# A nanobody against flatworm Filamin-A

Target, Filamin-A from Platyhelminthes: MVTGPQRSMGYSQADAVTCSGAGLTQAYIGATNSFTVNAQNAGNDVLYVGVSGPVVPCEEVNIKHLGDNLFGVQYSVRDRGRHYIMVKWGETHIPGSPFIVDVI

Starting nanobody (both chains numbered sequentially): QVQLVESGGGLVQVGGSLRLSCVVSGSNVRLLVMGWYRQAPGKRREMVADITSDGRTYYAGSVKGRFTISRDNAKKTSYLQMNNVKPEDTGVYYCRLISDDDYWGQGTQVTVSS

Here is the predicted structure of the unmutated complex.
């Protein structure tokens, strides 16, 4: 969706955000699992990343802004089993979210 | 505006069966993942089961083979069929919905008696 310019606020479009990286399909206990979020064409908003596993409701997630609306995401998991990675741009899930990662 | 209401909890004898229901209310609610969690007194909340919009399921090892999760998208409802219940199944059962946001119900008590 394309909107006209807004002086005090940018526009935000979650559909323009993409993700890539092994941490969206595989994760390992004891490892730093990672992926990249590219919001270069998605306007201005806030990136939210949450990871939910089968035992605890919240996992450690670190987000690093790499400049130019690129983000590096690292997360750790404690338990084997199904995890959901929720990636939102503002209040809206990006395409593909929630990502399913089965930790083996 | 979005509400999750659990029902069907109560007292059940060891080896018995109980069916929990969770009805989602609210307009324009996407039902991406529906799940059930439980919490016993003094313990952390743990996942029991979930089911995706396309019907894929996952179960905690402690309930696999005994519990079945299902969903009825037309009724915006998820179900947890609990069979062959054990004392360790006692706790408060919470439904969860992954939608545009993450929603939880208020919980329903399940008590397994000998």
């Amino acid at each position: 969706m394309v909107t006209g310019p807004q002086r005090s606020m940018g526009y935000s479009q979650a559909d323009a955000v993409t993700c890539s990286g092994a941490g969206l399909t595989q994760a390992y206990i004891g490892a730093t699992n990672s992926f990249t979020v590219n919001a270069q064409n998605a306007g201005n908003d806030v990136l939210y990343v949450g990871v939910s596993g089968p035992v605890v409701p919240c996992e450690e997630v670190n987000i690093k802004h790499l400049g130019d609306n690129l983000f590096g995401v690292q997360y750790s998991v404690r338990d084997r089993g199904r995890h959901y990675i929720m990636v939102k741009w503002g209040e809206t899930h990006i395409p593909g979210s929630p990502f399913i990662v089965d930790v083996i | 505006q979005v509400q999750l209401v659990e029902s069907g909890g109560g007292l059940v004898q060891v080896g018995g069966s109980l069916r929990l229901s969770c009805v989602v209310s609210g307009s324009n609610v996407r039902l991406l993942v529906m799940g059930w969690y439980r919490q016993a007194p003094g313990k952390r909340r743990e996942m029991v089961a979930d089911i995706t919009s396309d019907g894929r399921t996952y179960y905690a090892g402690s309930v696999k083979g005994r519990f079945t999760i299902s969903r009825d998208n037309a009724k915006k409802t998820s179900y947890l069929q609990m069979n062959n219940v054990k004392p360790e199944d006692t706790g408060v059962y919470y439904c969860r919905l992954i939608s545009d946001d993450d929603y939880w119900g208020q919980g329903t008590q399940v008590t397994v008696s000998s």

All structures and outcomes here come from computed predictions of the interface, and no affinity has been measured.

## The CDR loops and target Y84 and H93

Trial 1 combines V33F in CDR1 with S99D in CDR3, and the modelled interface deteriorates sharply. In the parent sequence, V33 rests against target Y84 and S99 makes a backbone hydrogen bond with target H93. The variant cannot be placed reliably. A phenyl ring may be too bulky beside Y84, but the two mutations are not separated here.

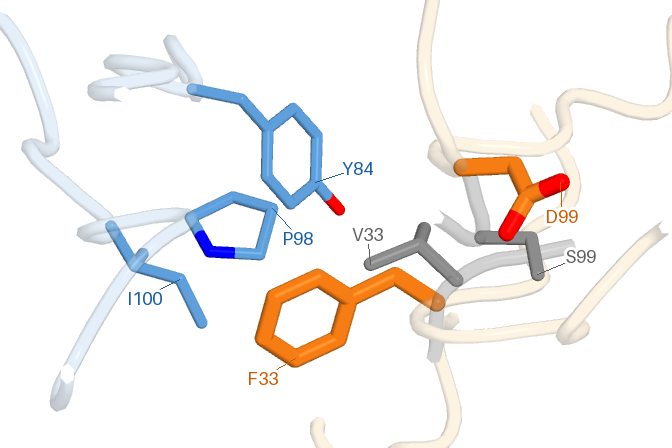
V33F and S99D near target Y84, P98 and I100, with old side chains gray, new ones orange and target residues blue. Each close-up shows one of several predicted models, with close polar atoms joined by dashes; the discussion ignores those that don't recur across predictions.

Trial 2 pairs D50R in CDR2 with D101Y in CDR3, for a large predicted loss. D50 hydrogen bonds to target Y84, while D101 only grazes target K88. No dependable pose emerges. Arginine would replace a short hydrogen bond acceptor with a long cation near target R82, which is one plausible cause.

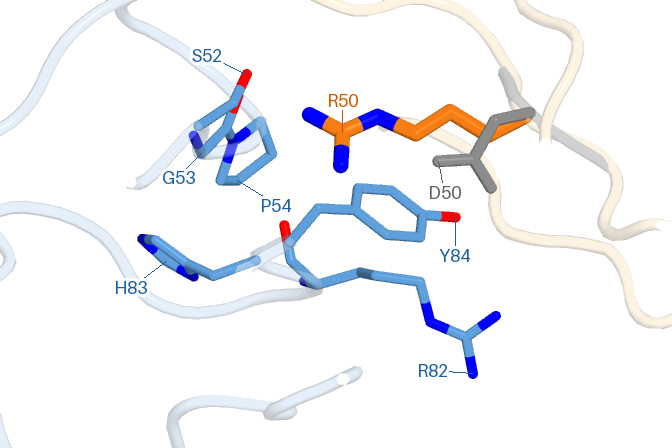
D50R laid onto the parent pose, with target S52, P54, R82 and Y84.

In trial 3, D100P alone is predicted to impair binding severely. This CDR3 aspartate only brushes target K88, E91 and H93, yet with proline the docking becomes uncertain. Such faint contacts explain little, so I suspect the backbone: proline restricts its angles and removes an amide hydrogen.

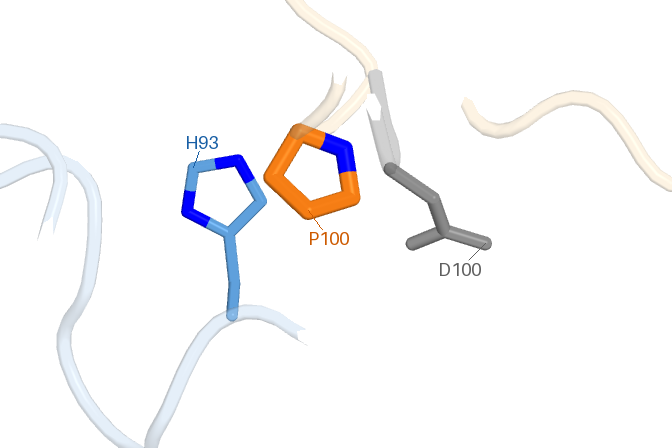
D100P laid onto the parent pose, beside target H93.

Trial 4 makes D50S and R56H, both in CDR2, and the prediction is essentially unchanged. The nanobody sits differently, however. The bond from D50 to target Y84 is gone, S50 lightly touches target L70, and H56 skims target S20, whereas R56 has no steady partner. This tie says little about serine in the original pose, and the parent sequence stays.

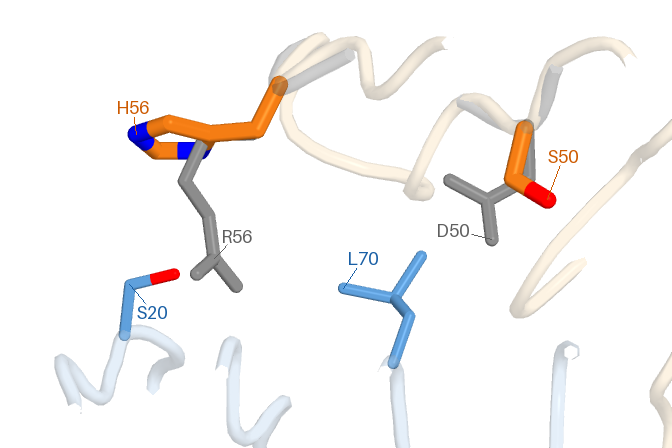
D50S and R56H near target S20 and L70, with the old binder laid onto the new pose.

Trial 5 brings T52V in CDR2 and R96D in CDR3, with a clear predicted loss. T52 makes only glancing contact with target I100, and valine adds an equally faint touch on Y84. R96 hydrogen bonds to target S52, while aspartate finds no lasting partner. That lost bond may matter most. Framework R44 also moves away from the like-charged target R78, but any relief is evidently insufficient.

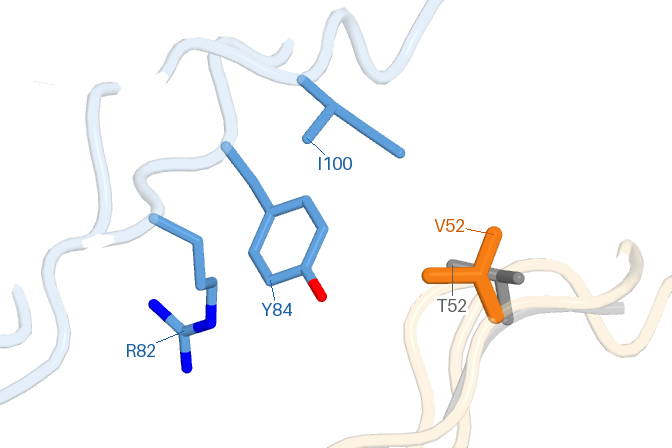
T52V with target R82, Y84 and I100.

With L32F in CDR1 and S99R in CDR3, trial 6 makes the modelled interface much worse. L32 normally lies against target P98, and S99 has its backbone bond to target H93. The variant has no trustworthy placement. Both new side chains are larger, so crowding at either site is possible.

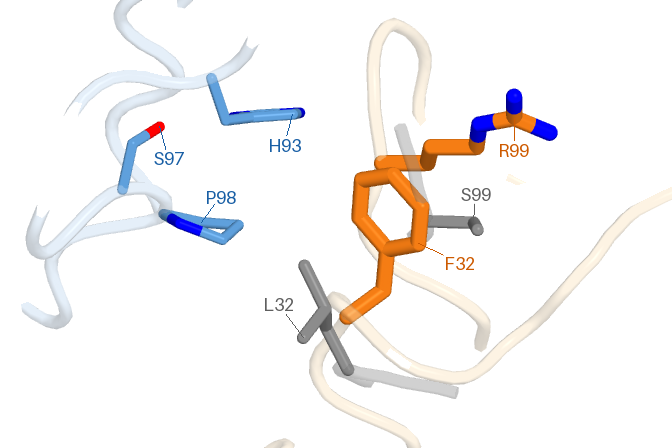
L32F and S99R near target H93, S97 and P98.

## CDR3, CDR1 and the target's strands

Trial 7 puts S99D and D100F together in CDR3, and the modelled interface improves. Where D100 hardly reaches the surface, F100 lies across target Y48, V49, G50, M86, K88 and H93. Glycine has no side chain, so target G50 probably leaves room for a flat ring among these neighbours. D99 both hydrogen bonds to H93 and rests against it.

The pose shifts as well. Binder L32 reaches target M86, R30 and R56 bond to the backbones of target E91 and P98 respectively, and R44 leaves target R78. Burying the ring is an attractive explanation, though neither mutation is isolated. Both enter the parent sequence, which also shows that the S99D of trial 1 is tolerable in this setting.

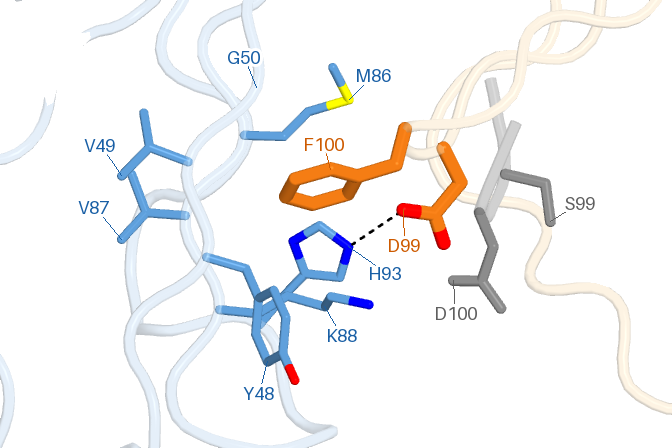
D100F and S99D with target Y48, V49, G50, M86, K88 and H93, the old binder laid onto the new pose.

Trial 8 introduces R30Y in CDR1 and Y58F in CDR2, giving a predicted gain. R30 touches and bonds to target E91, but it also holds a positive charge near target K88. Tyrosine removes that likely repulsion and leans on target H93 instead. F58 keeps the tyrosine's contacts with target R82 and I100, suggesting that the hydroxyl is dispensable. Binder I98 loses contact with target M86, and D99 sits less closely against H93. Both mutations are carried forward.

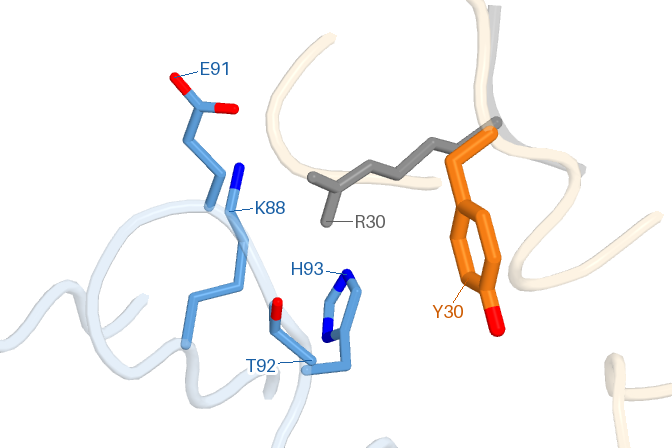
R30Y among target K88, E91, T92 and H93.

In trial 9, T52G in CDR2 and F100Y in CDR3 produce a steep predicted loss. T52 now touches target P98, and F100 covers the patch around target G50. The variant does not dock convincingly. Glycine removes a contacting side chain and tyrosine brings a polar group into a largely nonpolar site, so either could be responsible.

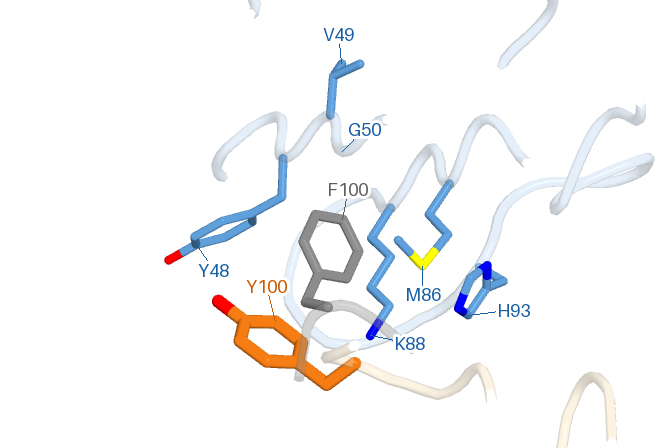
F100Y with target Y48, V49, G50, M86, K88 and H93.

Trial 10 is the single CDR1 mutation V33I, which is predicted to improve binding. Valine touches target Y84, and isoleucine keeps that contact while also reaching target P98. The extra methylene appears to fill a small gap between the two rings without changing the branched, nonpolar character of the position. I33 joins the parent sequence.

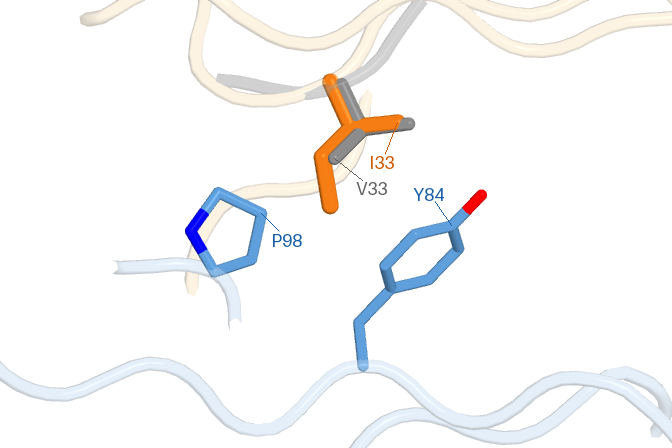
V33I beside target Y84 and P98.

## Around target Y84 and R82

Trial 11 tests D50S in CDR2 with D99G in CDR3, and the modelled interface deteriorates badly. In the parent, each aspartate hydrogen bonds to and lies against a target ring, D50 at Y84 and D99 at H93. Without them, no reliable pose is found. Glycine may also loosen CDR3, and since D50S is part of a tie in trial 4, serine cannot simply take the blame.

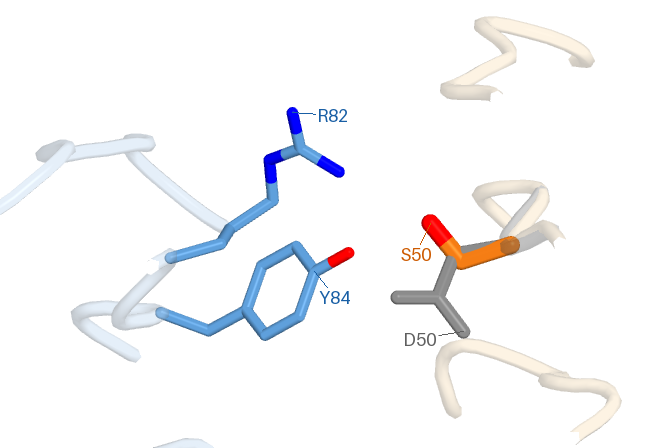
D50S laid onto the parent pose, with target R82 and Y84.

For trial 12, I33N in CDR1 and I98P in CDR3 give a large predicted loss. Both isoleucines press against target Y84, with I33 also meeting target P98. The variant's position is unresolved. Asparagine puts a polar amide into a hydrophobic contact, and proline could distort CDR3.

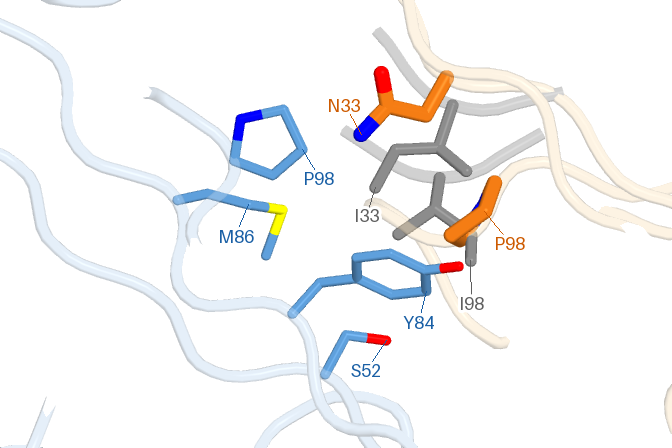
I33N and I98P laid onto the parent pose, with target S52, Y84, M86 and P98.

Trial 13 combines I33Y in CDR1 with F58Q in CDR2 and is predicted to impair binding greatly. It alters both the I33 contact with target Y84 and P98 and the F58 contact with target R82 and I100, leaving no credible pose. As in trial 1, an aromatic at 33 accompanies a heavy loss. That fits a tight space, although both trials include a second mutation.

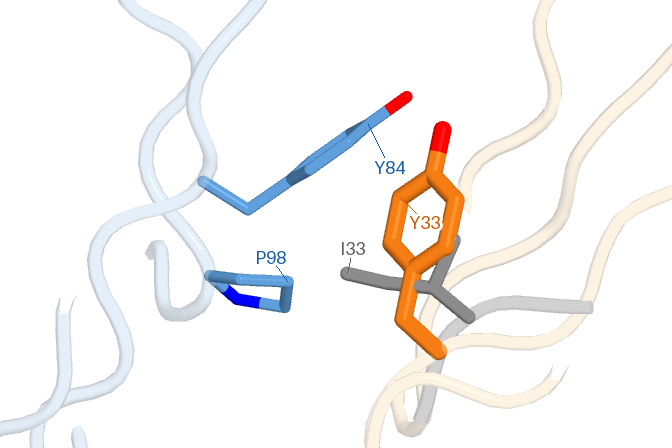
I33Y next to target Y84 and P98.

## The patch from target P98 to G50

In trial 14, L32Y in CDR1 and R96G in CDR3 make the modelled interface deteriorate markedly. L32 nestles among target M86, H93 and P98, whereas tyrosine holds no steady contact. R96 by now only grazes target S52 and G53, and glycine loses even that. Binder Y30 and F100 come off target H93, and I98 comes off target Y84. New contacts, including a salt bridge from D50 to target R82, do not compensate. Tyrosine may simply not fit the leucine's space.

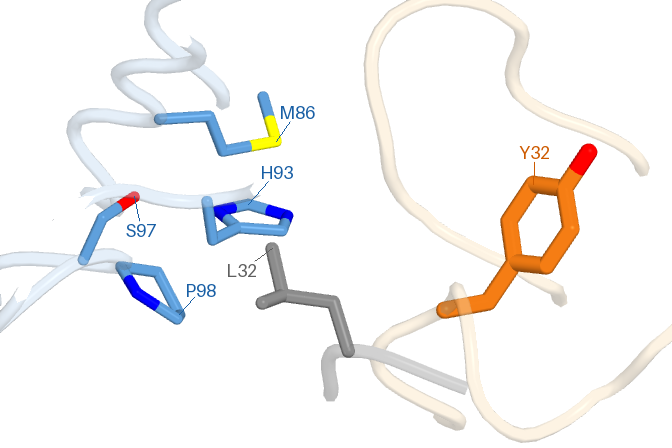
L32Y with target M86, H93, S97 and P98.

Trial 15 makes L32V in CDR1 and F100M in CDR3, and the predicted loss is large. Valine keeps target H93 and P98 but falls short of M86. Methionine keeps target Y48, V49 and K88 but gives up G50, M86 and H93. Binder T52 also leaves P98, while Y37 gains target P54 and R96 bonds to target S52. Both replacements are hydrophobic, which suggests that reach and shape matter too.

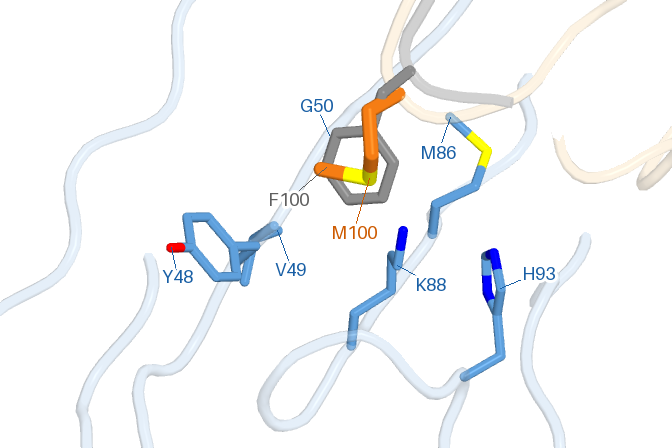
F100M with target Y48, V49, G50, M86, K88 and H93.

Trial 16 pairs L32Y in CDR1 with F58Q in CDR2, and the modelled interface is far poorer. Y32 again makes none of the leucine's contacts. Q58 still lies against target R82 and I100 and adds a hydrogen bond to R82, and R96 bonds to target S52. However, binder Y30 and D99 lose interactions with target H93, and T52 leaves target P98. The resemblance to trial 14 points toward L32Y, without clearing F58Q.

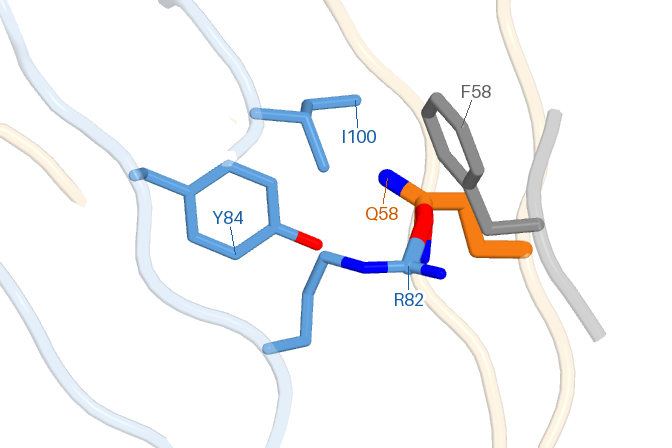
F58Q beside target R82, Y84 and I100.

## The target's tyrosines, Y84 and Y48

Trial 17 changes only D50Q in CDR2, which is predicted to impair binding severely. D50 touches and hydrogen bonds to target Y84, and with glutamine the nanobody has no well-defined placement. Glutamine can hydrogen bond too, but it is longer and neutral. This pose seems to depend on aspartate's short reach, its charge near target R82, or both.

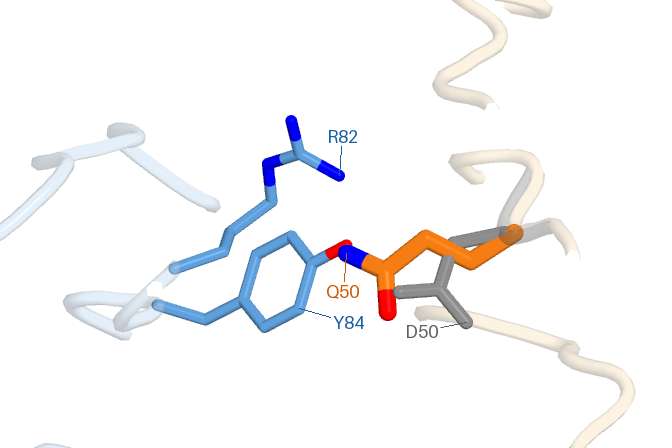
D50Q laid onto the parent pose, with target R82 and Y84.

Trial 18 combines the CDR1 reversion Y30R with F100Y in CDR3, for a heavy predicted loss. Both parent rings touch target H93, and the variant cannot be positioned with any certainty. Arginine could restore the repulsion with target K88, but F100Y is also shared with trial 9.

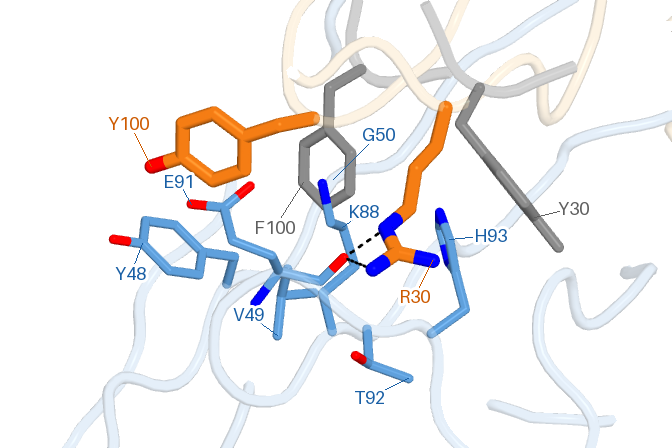
F100Y and Y30R with target Y48, V49, G50, K88, E91 and H93.

In trial 19, F100Y is made alone, and the modelled interface deteriorates sharply. Tyrosine retains target Y48, V49 and G50 but loses M86, K88 and H93. Binder I98 also leaves target Y84, while R56 gains target I100. The hydroxyl probably lacks room or a partner and displaces the ring. This mutation could by itself account for the losses in trials 9 and 18.

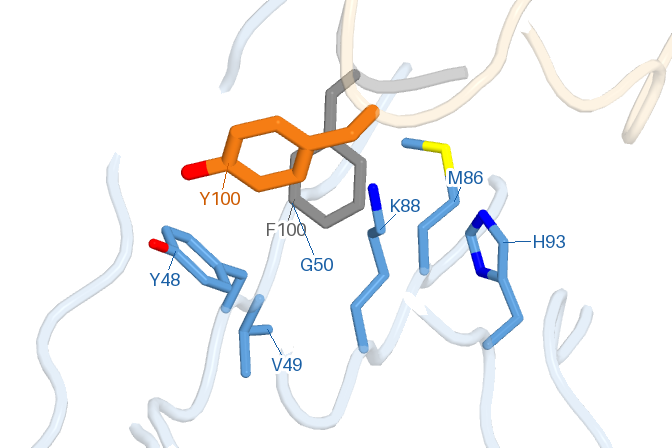
F100Y alone, with target Y48, V49, G50, M86, K88 and H93.

## The whole interface

The best design is the one from trial 10, carrying R30Y, V33I, Y58F, S99D and D100F. Its modelled interface is confident and far better than the starting one.

Final sequence: QVQLVESGGGLVQVGGSLRLSCVVSGSNVYLLIMGWYRQAPGKRREMVADITSDGRTFYAGSVKGRFTISRDNAKKTSYLQMNNVKPEDTGVYYCRLIDFDDYWGQGTQVTVSS

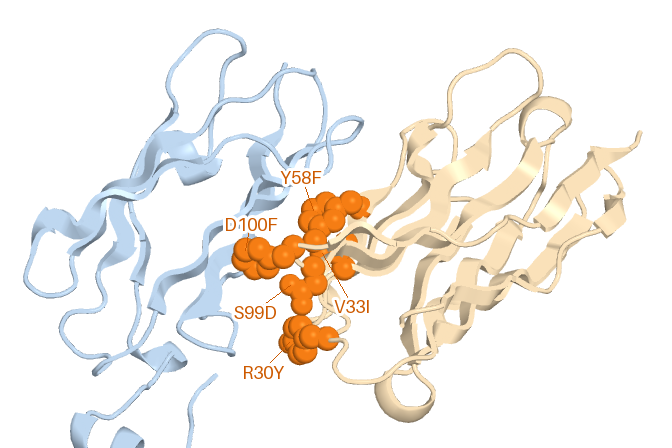
The final complex, with the target pale blue, the binder pale orange and side chains that differ from the start as orange spheres.

The predictions favor close, mostly nonpolar coverage of the target's strands and the neighbouring loop residues H93 and P98. Binder position 100 is best served by phenylalanine, spanning target Y48, V49, G50, M86, K88 and H93. Medium aliphatic side chains suit the adjoining surface: L32 against target M86, H93 and P98, I33 between target Y84 and P98, and I98 against Y84. At the edges, Y30 meets target H93 and F58 meets target R82 and I100, although their benefit is seen only as a pair.

The favored polar contacts are short aspartates, D50 to target Y84 and D99 to target H93, along with R56 to the backbone of target P98. Binder T52 and D102 add contacts with target P98 and P57 respectively.

The clearest things to avoid, each predicted from a single mutation, are tyrosine or proline at binder position 100 and glutamine at 50. Paired mutations also argue, less firmly, against aromatics at 32 or 33, a smaller residue at 32, a polar one at 33, and a positive charge at 30 beside target K88. In these models, an added hydrogen bond or salt bridge does not make up for losing the close fit around target M86, H93 and P98.